# Mutating a nanobody against a bacterial LCCL domain-containing protein

The nanobody covered two helices and the adjoining loops near the N-terminus of its target, a bacterial LCCL domain-containing protein. The structures described here and the effect of every mutation were computed rather than measured.

Target sequence: MKVVQDLIAYFDRRGKLSRRQLKKLLDQNSVASEAPPNMHGLCEKIGAVYYFRITGVIEGQLWGTDIYSGDSALGAAAVHVGLLKPGKTGIFRVTVVTPPEKFPGTERNGVTSTEYGSYQYAWQLAAV

Starting nanobody: QVQLQESGGGLVQAGGSLRLSCAASGNVFSLFLAGWYRQAPGKERELVAGISLDGDTGYADSVKGRFTISRDNAKNTVYLQMNSLKPEDTAVYYCAVIAILRGPDGSYGNYWGQGTQVTVSS

In silico complex, binder last:
Amino acid sequence: MKVVQDLIAYFDRRGKLSRRQLKKLLDQNSVASEAPPNMHGLCEKIGAVYYFRITGVIEGQLWGTDIYSGDSALGAAAVHVGLLKPGKTGIFRVTVVTPPEKFPGTERNGVTSTEYGSYQYAWQLAAV
Amino acid sequence: QVQLQESGGGLVQAGGSLRLSCAASGNVFSLFLAGWYRQAPGKERELVAGISLDGDTGYADSVKGRFTISRDNAKNTVYLQMNSLKPEDTAVYYCAVIAILRGPDGSYGNYWGQGTQVTVSS
Repeated sequence: MKVVQDLIAYFDRRGKLSRRQLKKLLDQNSVASEAPPNMHGLCEKIGAVYYFRITGVIEGQLWGTDIYSGDSALGAAAVHVGLLKPGKTGIFRVTVVTPPEKFPGTERNGVTSTEYGSYQYAWQLAAV
Repeated sequence: QVQLQESGGGLVQAGGSLRLSCAASGNVFSLFLAGWYRQAPGKERELVAGISLDGDTGYADSVKGRFTISRDNAKNTVYLQMNSLKPEDTAVYYCAVIAILRGPDGSYGNYWGQGTQVTVSS
């Protein structure tokens, strides 16, 4: 339900919810959506926050390290950044951020990301 | 069960003011988070203002400085004071709350108001 997610996200960003409170709210209100493959079409507003259920994978297109380009695969990013094991599922906060000048390519946790130059959309993950 | 009663909408000239109220009744212990959303014709519903249990507030950029959200915890009521109204503020305004419910485990529930029309004429 979009409205509950927006209100929760607003105060989560401001540090007003404990991890336990956030998890309970997300669980009880079915706030977390099944993750899309990537953030295409979701990155137009810097600071936007989404709560997704993500399943970790080692495959998929991925650009960047810690901050990923808009079309980067969410499941691969969760493994690459070290927050999720392949095949496991968790709830993550995905935040749209100001794109960096370039996206470094690295190998982490069994996933390889590709270097890319300037791109107009970027996001990052945190575990809930 | 929780019911939300919204009031305070209406027609107002540009530059005018309105105060919206949203009172929660029923199986509610407290309002953990509350917000006001609005939806103009052909537009998506957007969060306008929010307030936390401890009184922290936030606003959409389009209303910052003109709108003030507040709460009265004794009445489980949330208010939106809307000043310097503009025609682009015309929308249906919805109260939304995440309430802590009465009971042994203190469950959360989320509830919507029915919506109240605000029309700002030029």

Numbering runs sequentially along each chain, without an antibody scheme. Every residue named below up to position 31 is the target's, and every one from 32 onward is the nanobody's.

## Round 1: Phe32Tyr, Ser52Arg, Asp56Asn

The first round changed phenylalanine 32 to tyrosine, serine 52 to arginine and aspartate 56 to asparagine. Phe32 lay against the target's Leu17, Gln21 and Leu25, Ser52 met Phe11, and Asp56 touched Lys16 and formed a salt bridge with Arg14.

The predicted interaction suffered badly, and no reliable pose emerged. Removing an acid and adding a base beside Arg14 and Lys16 may have been electrostatically costly.

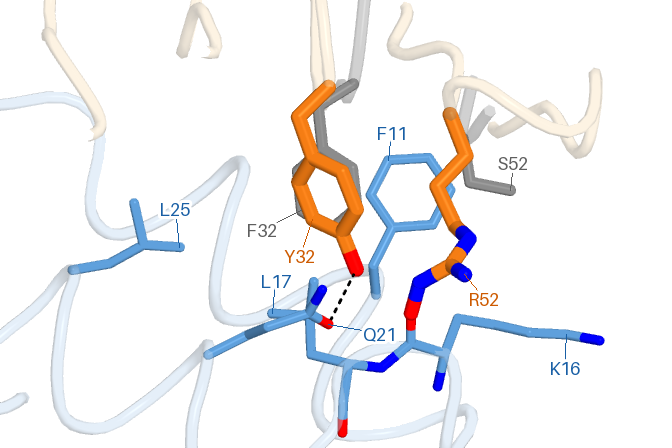
Phe32Tyr and Ser52Arg, with old side chains gray and new ones orange, beside target Phe11, Lys16, Leu17, Gln21 and Leu25 in blue. Each close-up shows one of several predicted models, with close polar atoms joined by dashes; the description keeps to bonds found in a majority of the models.

## Round 2: Ile98Trp, Tyr108Trp, Asn110Asp

In CDR3, the mutations were isoleucine 98 to tryptophan, tyrosine 108 to tryptophan and asparagine 110 to aspartate. Ile98 contacted the target's Val4, Ile8 and Leu25, Tyr108 covered Lys24 and Leu25, and Asn110 met Val4 and Asn29.

Engineered into the working design, they loosened predicted binding sharply. The placement became uncertain, perhaps because two indole rings crowded the helices.

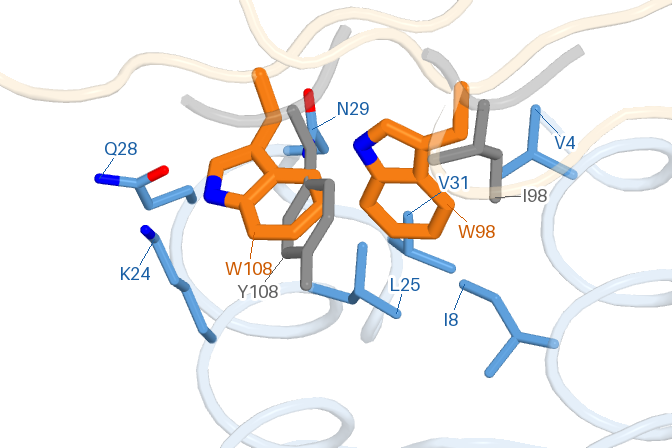
Ile98Trp and Tyr108Trp near target Val4, Ile8, Lys24 and Leu25.

## Round 3: Ser52Phe, Asp56Ser, Asn110Leu

Next came serine 52 to phenylalanine, aspartate 56 to serine and asparagine 110 to leucine. The old residues faced the target's Phe11, Arg14 and Val4, respectively.

Predicted affinity stood above that of the working design, and all three were carried forward. Phe52 reached across Phe11, Lys16 and Leu17, while Ser56 gave up the salt bridge. Leu110 rested on Val4 and made a backbone hydrogen bond with Asn29. Added nonpolar contact plausibly outweighed the lost charge pair, though no single mutation could be credited.

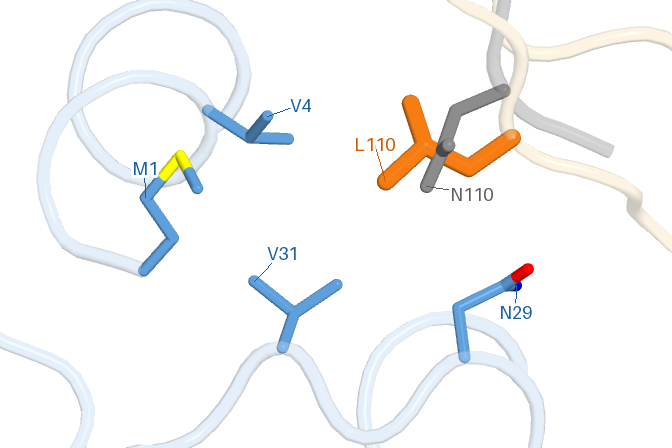
Asn110Leu among target Met1, Val4, Asn29 and Val31.

## Round 4: Phe32Leu, Tyr108Phe

This round paired phenylalanine 32 to leucine with tyrosine 108 to phenylalanine. Phe32 now touched the target's Leu17 and Gln21, and Tyr108 still covered Lys24 and Leu25.

When the pair was introduced, modelled binding declined steeply. With no dependable structure, the contacts could not say why.

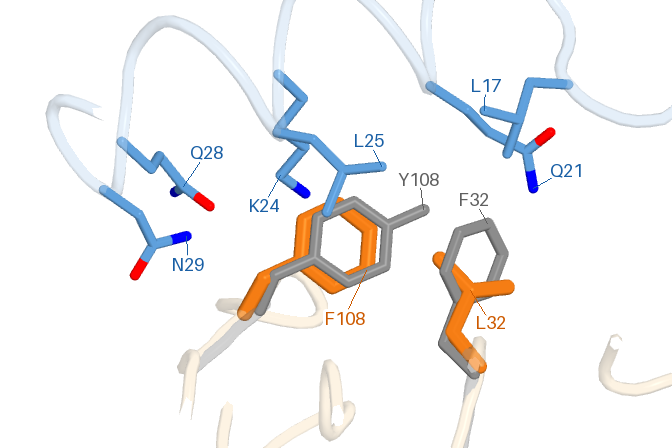
Phe32Leu and Tyr108Phe beside target Leu17, Gln21, Lys24 and Leu25.

## Round 5: Phe32Leu, Gly35Ala, Ile51Val

Phenylalanine 32 to leucine returned with glycine 35 to alanine and isoleucine 51 to valine. Whereas Phe32 leaned on the target's Leu17 and Gln21, Gly35 only grazed Leu7, and Ile51 Phe11.

The computed interaction suffered heavily, leaving no clear pose. The mutation shared with round 4 cast suspicion on losing the ring at 32.

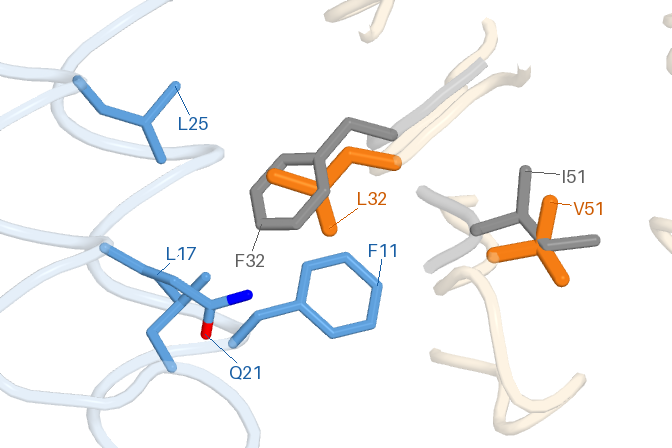
Phe32Leu and Ile51Val near target Phe11, Leu17, Gln21 and Leu25.

## Round 6: Ala34Trp, Tyr108Val

Alanine 34 to tryptophan enlarged a residue that skimmed the target's Leu7, while tyrosine 108 to valine shrank the one over Lys24 and Leu25.

Together they greatly loosened predicted binding, and the complex was poorly defined. Valine may have been too short, or tryptophan may have strained the nanobody's fold.

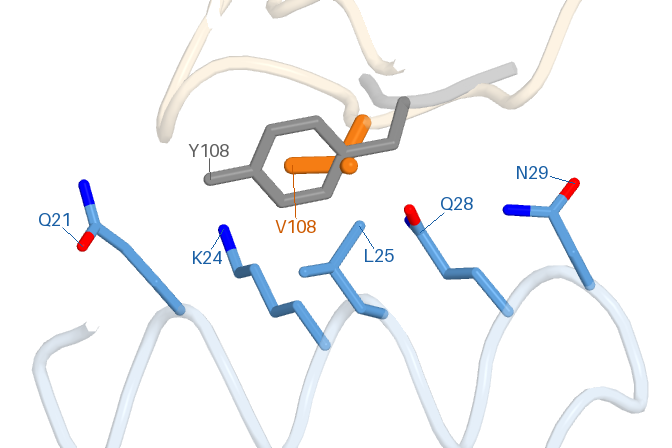
Tyr108Val beside target Lys24, Leu25 and Gln28.

## Round 7: Gly106Leu, Ser107Ile

Glycine 106 to leucine and serine 107 to isoleucine altered CDR3 neighbours that only brushed the target's Lys24 and Gln28, respectively.

Expected affinity rose above that of the working design, and both were kept. Leu106 lay against Lys24 and made a backbone hydrogen bond with Gln28, Tyr108 gained one with Asn29, and Asp105 lost its own with Lys24. Ile107 stayed peripheral. Lysine's long hydrocarbon stem may have suited leucine, although the two mutations were not separated.

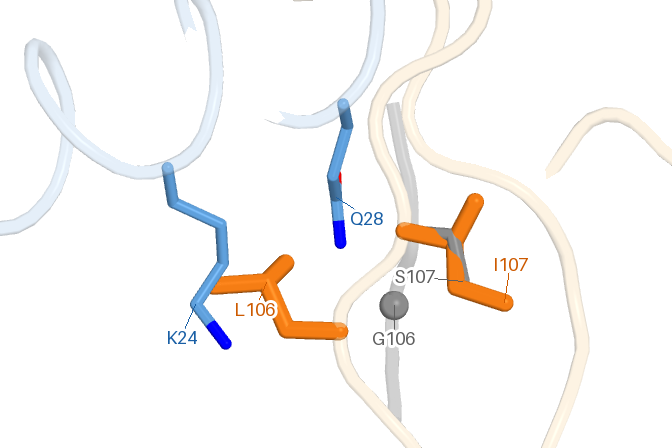
Gly106Leu and Ser107Ile next to target Lys24 and Gln28.

## Round 8: Thr57Asp, Tyr108Phe

Threonine 57 to aspartate accompanied tyrosine 108 to phenylalanine. Thr57 scarcely reached the target's Tyr10 and Phe11, while Tyr108 covered Lys24 and Leu25, with backbone hydrogen bonds to Gln28 and Asn29.

With these introduced, predicted binding held roughly steady, and the working design stayed unchanged. Phe108 kept those contacts and added Gln21, though Leu33 slipped off Leu7 and Phe52 off Leu17. The tyrosine hydroxyl looked dispensable, further implicating position 32 in round 4.

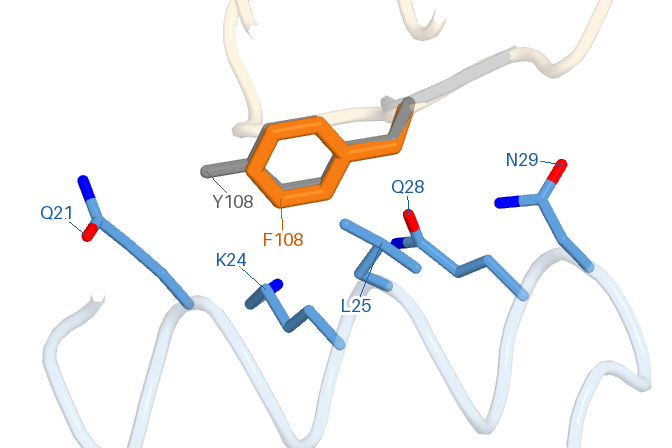
Tyr108Phe with target Gln21, Lys24, Leu25, Gln28 and Asn29.

## Round 9: Leu33Val, Asp54Trp

The mutations were leucine 33 to valine and aspartate 54 to tryptophan. Leu33 sat among the target's Leu7, Ile8 and Phe11, and Asp54 formed a salt bridge with Lys16.

The modelled interaction suffered severely, with no trustworthy pose. A shorter reach toward the first helix, the lost charge or both could have been responsible.

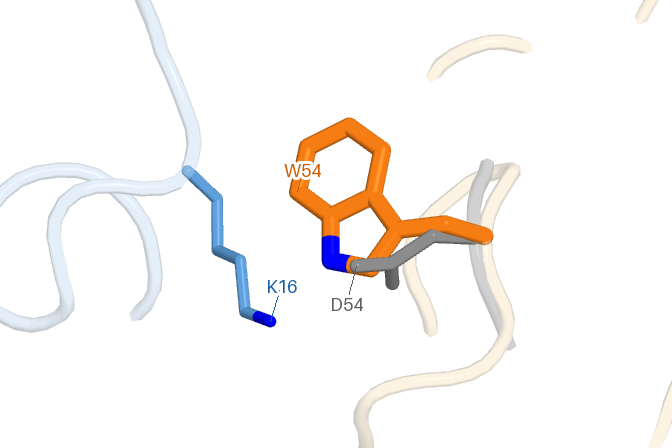
Asp54Trp laid onto the working design's pose beside target Lys16.

## Round 10: Phe32Tyr, Gly35Ala, Tyr108Ile

This round combined phenylalanine 32 to tyrosine, glycine 35 to alanine and tyrosine 108 to isoleucine. Both old rings touched the target's Leu25, and Gly35 lay near Leu7.

Built into the working design, the trio loosened predicted binding drastically and left the placement unresolved. A hydroxyl at 32 may have been hard to bury, and isoleucine may have substituted poorly for a flat ring.

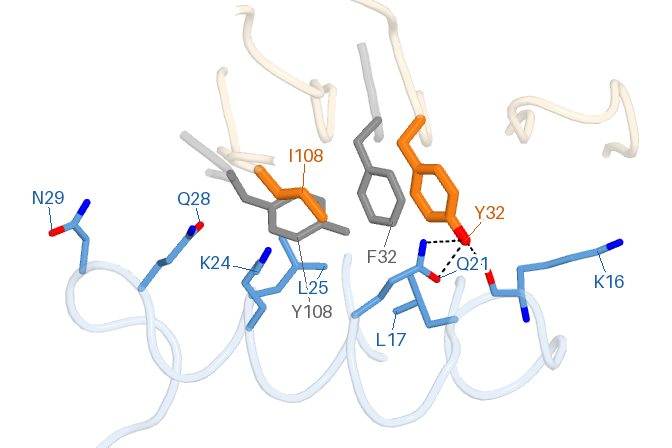
Phe32Tyr and Tyr108Ile near target Leu17, Gln21, Lys24 and Leu25.

## Round 11: Phe32Ala, Asp54His, Ile98Val

Phenylalanine 32 to alanine came with aspartate 54 to histidine and isoleucine 98 to valine. Phe32 contacted the target's Leu17, Gln21 and Leu25, Asp54 paired with Lys16, and Ile98 bridged Ile8 and Leu25.

Computed affinity stood far below that of the working design. No pose was convincing, but the variant probably sacrificed both hydrophobic packing and a salt bridge.

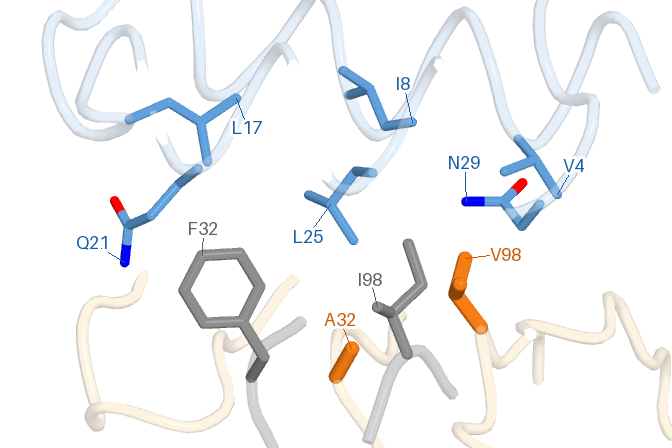
Phe32Ala and Ile98Val among target Ile8, Leu17, Gln21 and Leu25.

## Round 12: Ile51Pro, Gly58His, Ile98Val

Here isoleucine 51 to proline and glycine 58 to histidine joined isoleucine 98 to valine. Ile51 and Gly58 made glancing contact with the target's Phe11, while Ile98 lay on Ile8 and Leu25.

On their introduction, predicted binding declined sharply, without a settled pose. Proline may have distorted the strand leading into CDR2, though the other mutations could also have contributed.

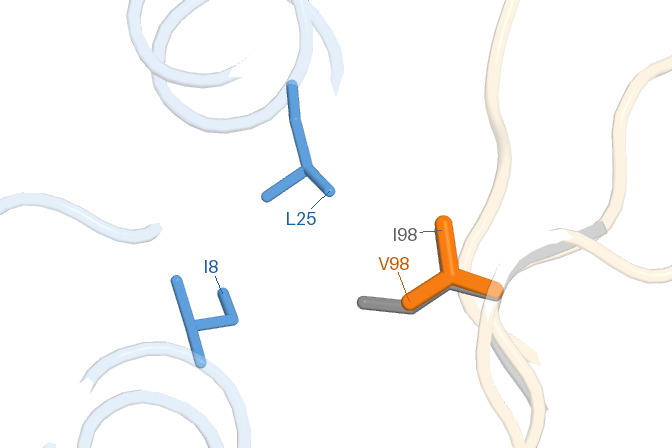
Ile98Val laid onto the working design's pose near target Ile8 and Leu25.

## Round 13: Gly35Tyr, Ile98Leu, Tyr108Leu

The next set was glycine 35 to tyrosine, isoleucine 98 to leucine and tyrosine 108 to leucine. Gly35 grazed the target's Leu7, and the other two shared Leu25.

The expected interaction suffered greatly, and its geometry was uncertain. Tyrosine may have lacked room at 35, or the leucines may have fitted poorly despite being hydrophobic.

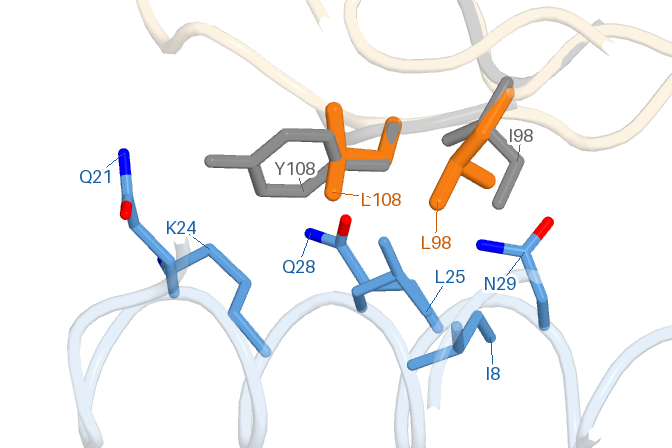
Ile98Leu and Tyr108Leu laid onto the working design's pose by target Ile8, Lys24 and Leu25.

## Round 14: Leu33Phe, Tyr108Arg

Leucine 33 to phenylalanine changed the contact with the target's Leu7, Ile8 and Phe11, and tyrosine 108 to arginine changed that with Lys24 and Leu25.

In the working design, the pair loosened modelled binding severely and gave no reliable complex. Crowding at 33 and repulsion between Arg108 and Lys24 were both plausible.

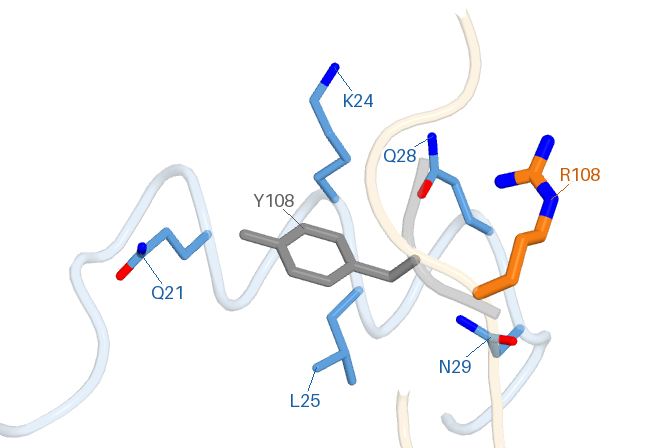
Tyr108Arg laid onto the working design's pose beside target Lys24, Leu25 and Gln28.

## Round 15: Phe52Thr, Ser56Asp, Leu106Gly

This round changed phenylalanine 52 to threonine, serine 56 to aspartate and leucine 106 to glycine. Phe52 spanned the target's Phe11, Lys16 and Leu17, Ser56 brushed the first two, and Leu106 rested on Lys24.

Predicted affinity fell below that of the working design. Thr52 reached only Phe11, and Gly106 lost the packing against Lys24. Asp56 paired with Lys16 as Asp54 lost that salt bridge, so there was probably little to offset the reduced packing.

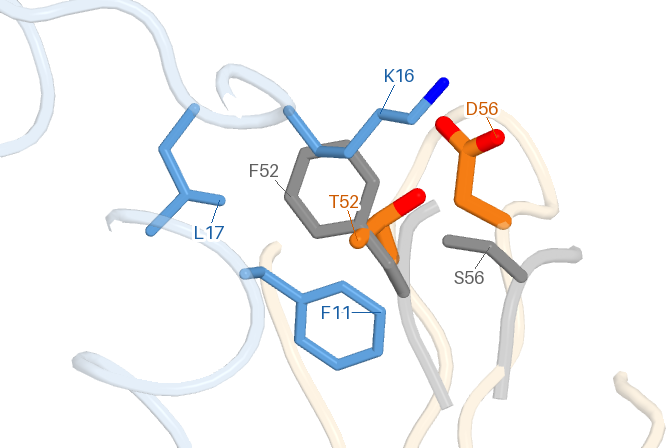
Phe52Thr and Ser56Asp near target Phe11, Lys16 and Leu17.

## Round 16: Phe52Asn, Ser56Asp, Leu110Asn

Phenylalanine 52 to asparagine and serine 56 to aspartate revisited the target's Phe11, Lys16 and Leu17, while leucine 110 to asparagine altered the contact with Val4 and Asn29.

When they were introduced, computed binding declined. Asn110 kept its partners, but Asn52 touched only Phe11, and Asp56 again took over Asp54's salt bridge. The missing ring at 52 seemed a likely contributor.

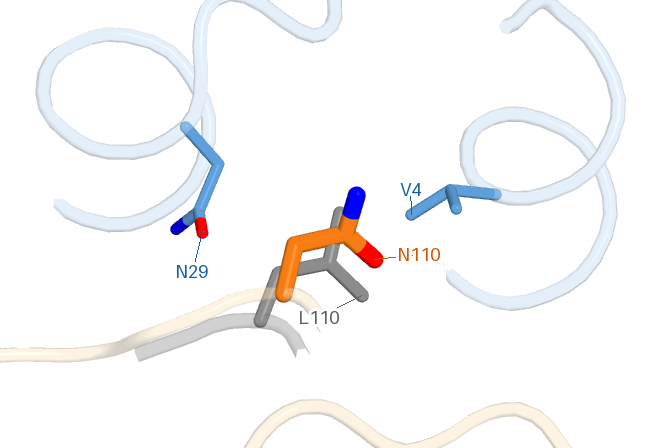
Leu110Asn beside target Val4 and Asn29.

## Round 17: Thr57Asp, Pro104Leu, Tyr108Phe

Threonine 57 to aspartate and tyrosine 108 to phenylalanine reappeared with proline 104 to leucine. Thr57 skimmed the target's Tyr10 and Phe11, Tyr108 covered Lys24 and Leu25, and Pro104 had no consistent contact.

The predicted interaction benefited, and all three were adopted. Leu104 made a backbone hydrogen bond with Arg20, Leu106 spread onto Arg20 and Gln21, and Phe108 added packing against Gln28. Since the other two mutations were about neutral together in round 8, position 104 made the difference in this background, perhaps because removing proline let CDR3 settle along the second helix.

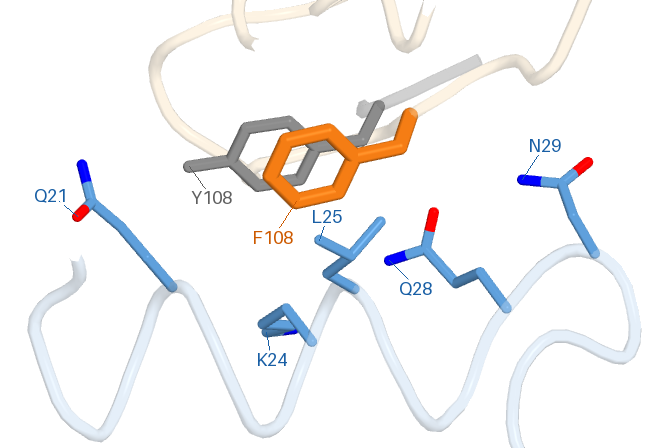
Tyr108Phe among target Gln21, Lys24, Leu25, Gln28 and Asn29.

## Round 18: Phe52Asp, Ser56Asp, Asp57Thr

In CDR2, phenylalanine 52 to aspartate came with serine 56 to aspartate and aspartate 57 to threonine. Phe52 covered the target's Phe11, Lys16 and Leu17, while the other two lay at that patch's edge.

Engineered into the working design, they loosened predicted binding greatly. Both new aspartates formed salt bridges with Lys16, but position 52 lost Leu17 and CDR3 let go of Arg20. Extra charge pairs apparently could not replace the ring's packing.

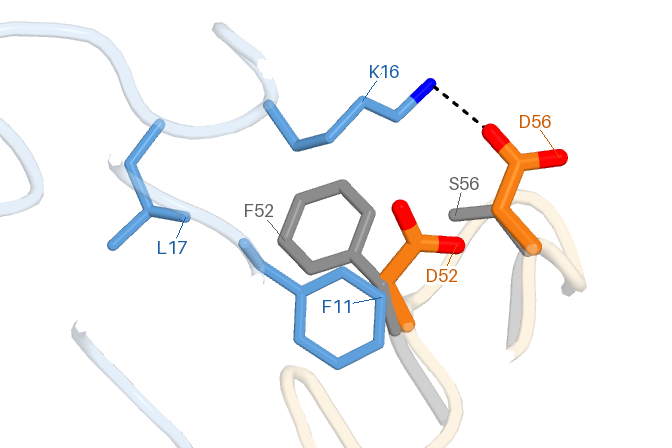
Phe52Asp and Ser56Asp beside target Phe11, Lys16 and Leu17.

## What the predictions favored

The best design came from round 17, with predicted binding far stronger than at the start. It carried Phe52, Ser56 and Leu110 from round 3, Leu106 and Ile107 from round 7, and Asp57, Leu104 and Phe108 from round 17.

Final nanobody: QVQLQESGGGLVQAGGSLRLSCAASGNVFSLFLAGWYRQAPGKERELVAGIFLDGSDGYADSVKGRFTISRDNAKNTVYLQMNSLKPEDTAVYYCAVIAILRGLDLIFGLYWGQGTQVTVSS

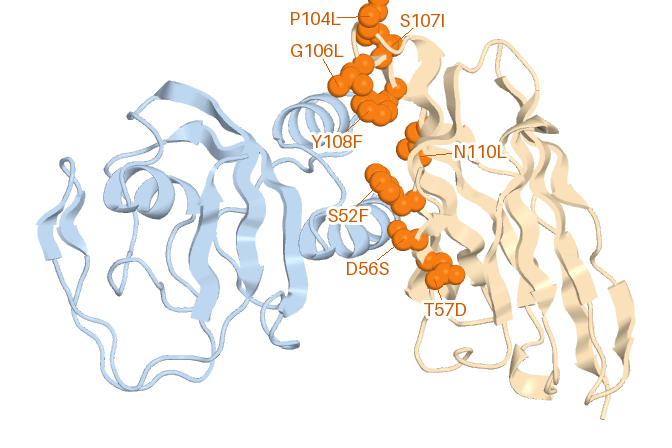
The final complex, with the target pale blue, the nanobody pale orange and side chains that differ from the start as orange spheres.

The predictions favored closely fitted hydrophobic side chains across both target helices: Leu33 on Ile8 and Phe11, Ile98 between Ile8 and Leu25, Phe32 on Leu17 and Gln21, and Phe52 across Phe11, Lys16 and Leu17. Leu110 and the framework's Tyr37, Leu47 and Trp112 covered the target's N-terminal end, while Asp54 supplied an acid for Lys16. Along the second helix, the preferred CDR3 had leucines at 104 and 106 and either phenylalanine or tyrosine at 108.

Because mutations came in groups, the warnings for individual positions are less certain. The predictions argued against reshaping 32, 33 or 98, enlarging 34 or 35, removing the ring at 108, or trading the ring at 52 for a small polar or acidic side chain, even one that gained a salt bridge.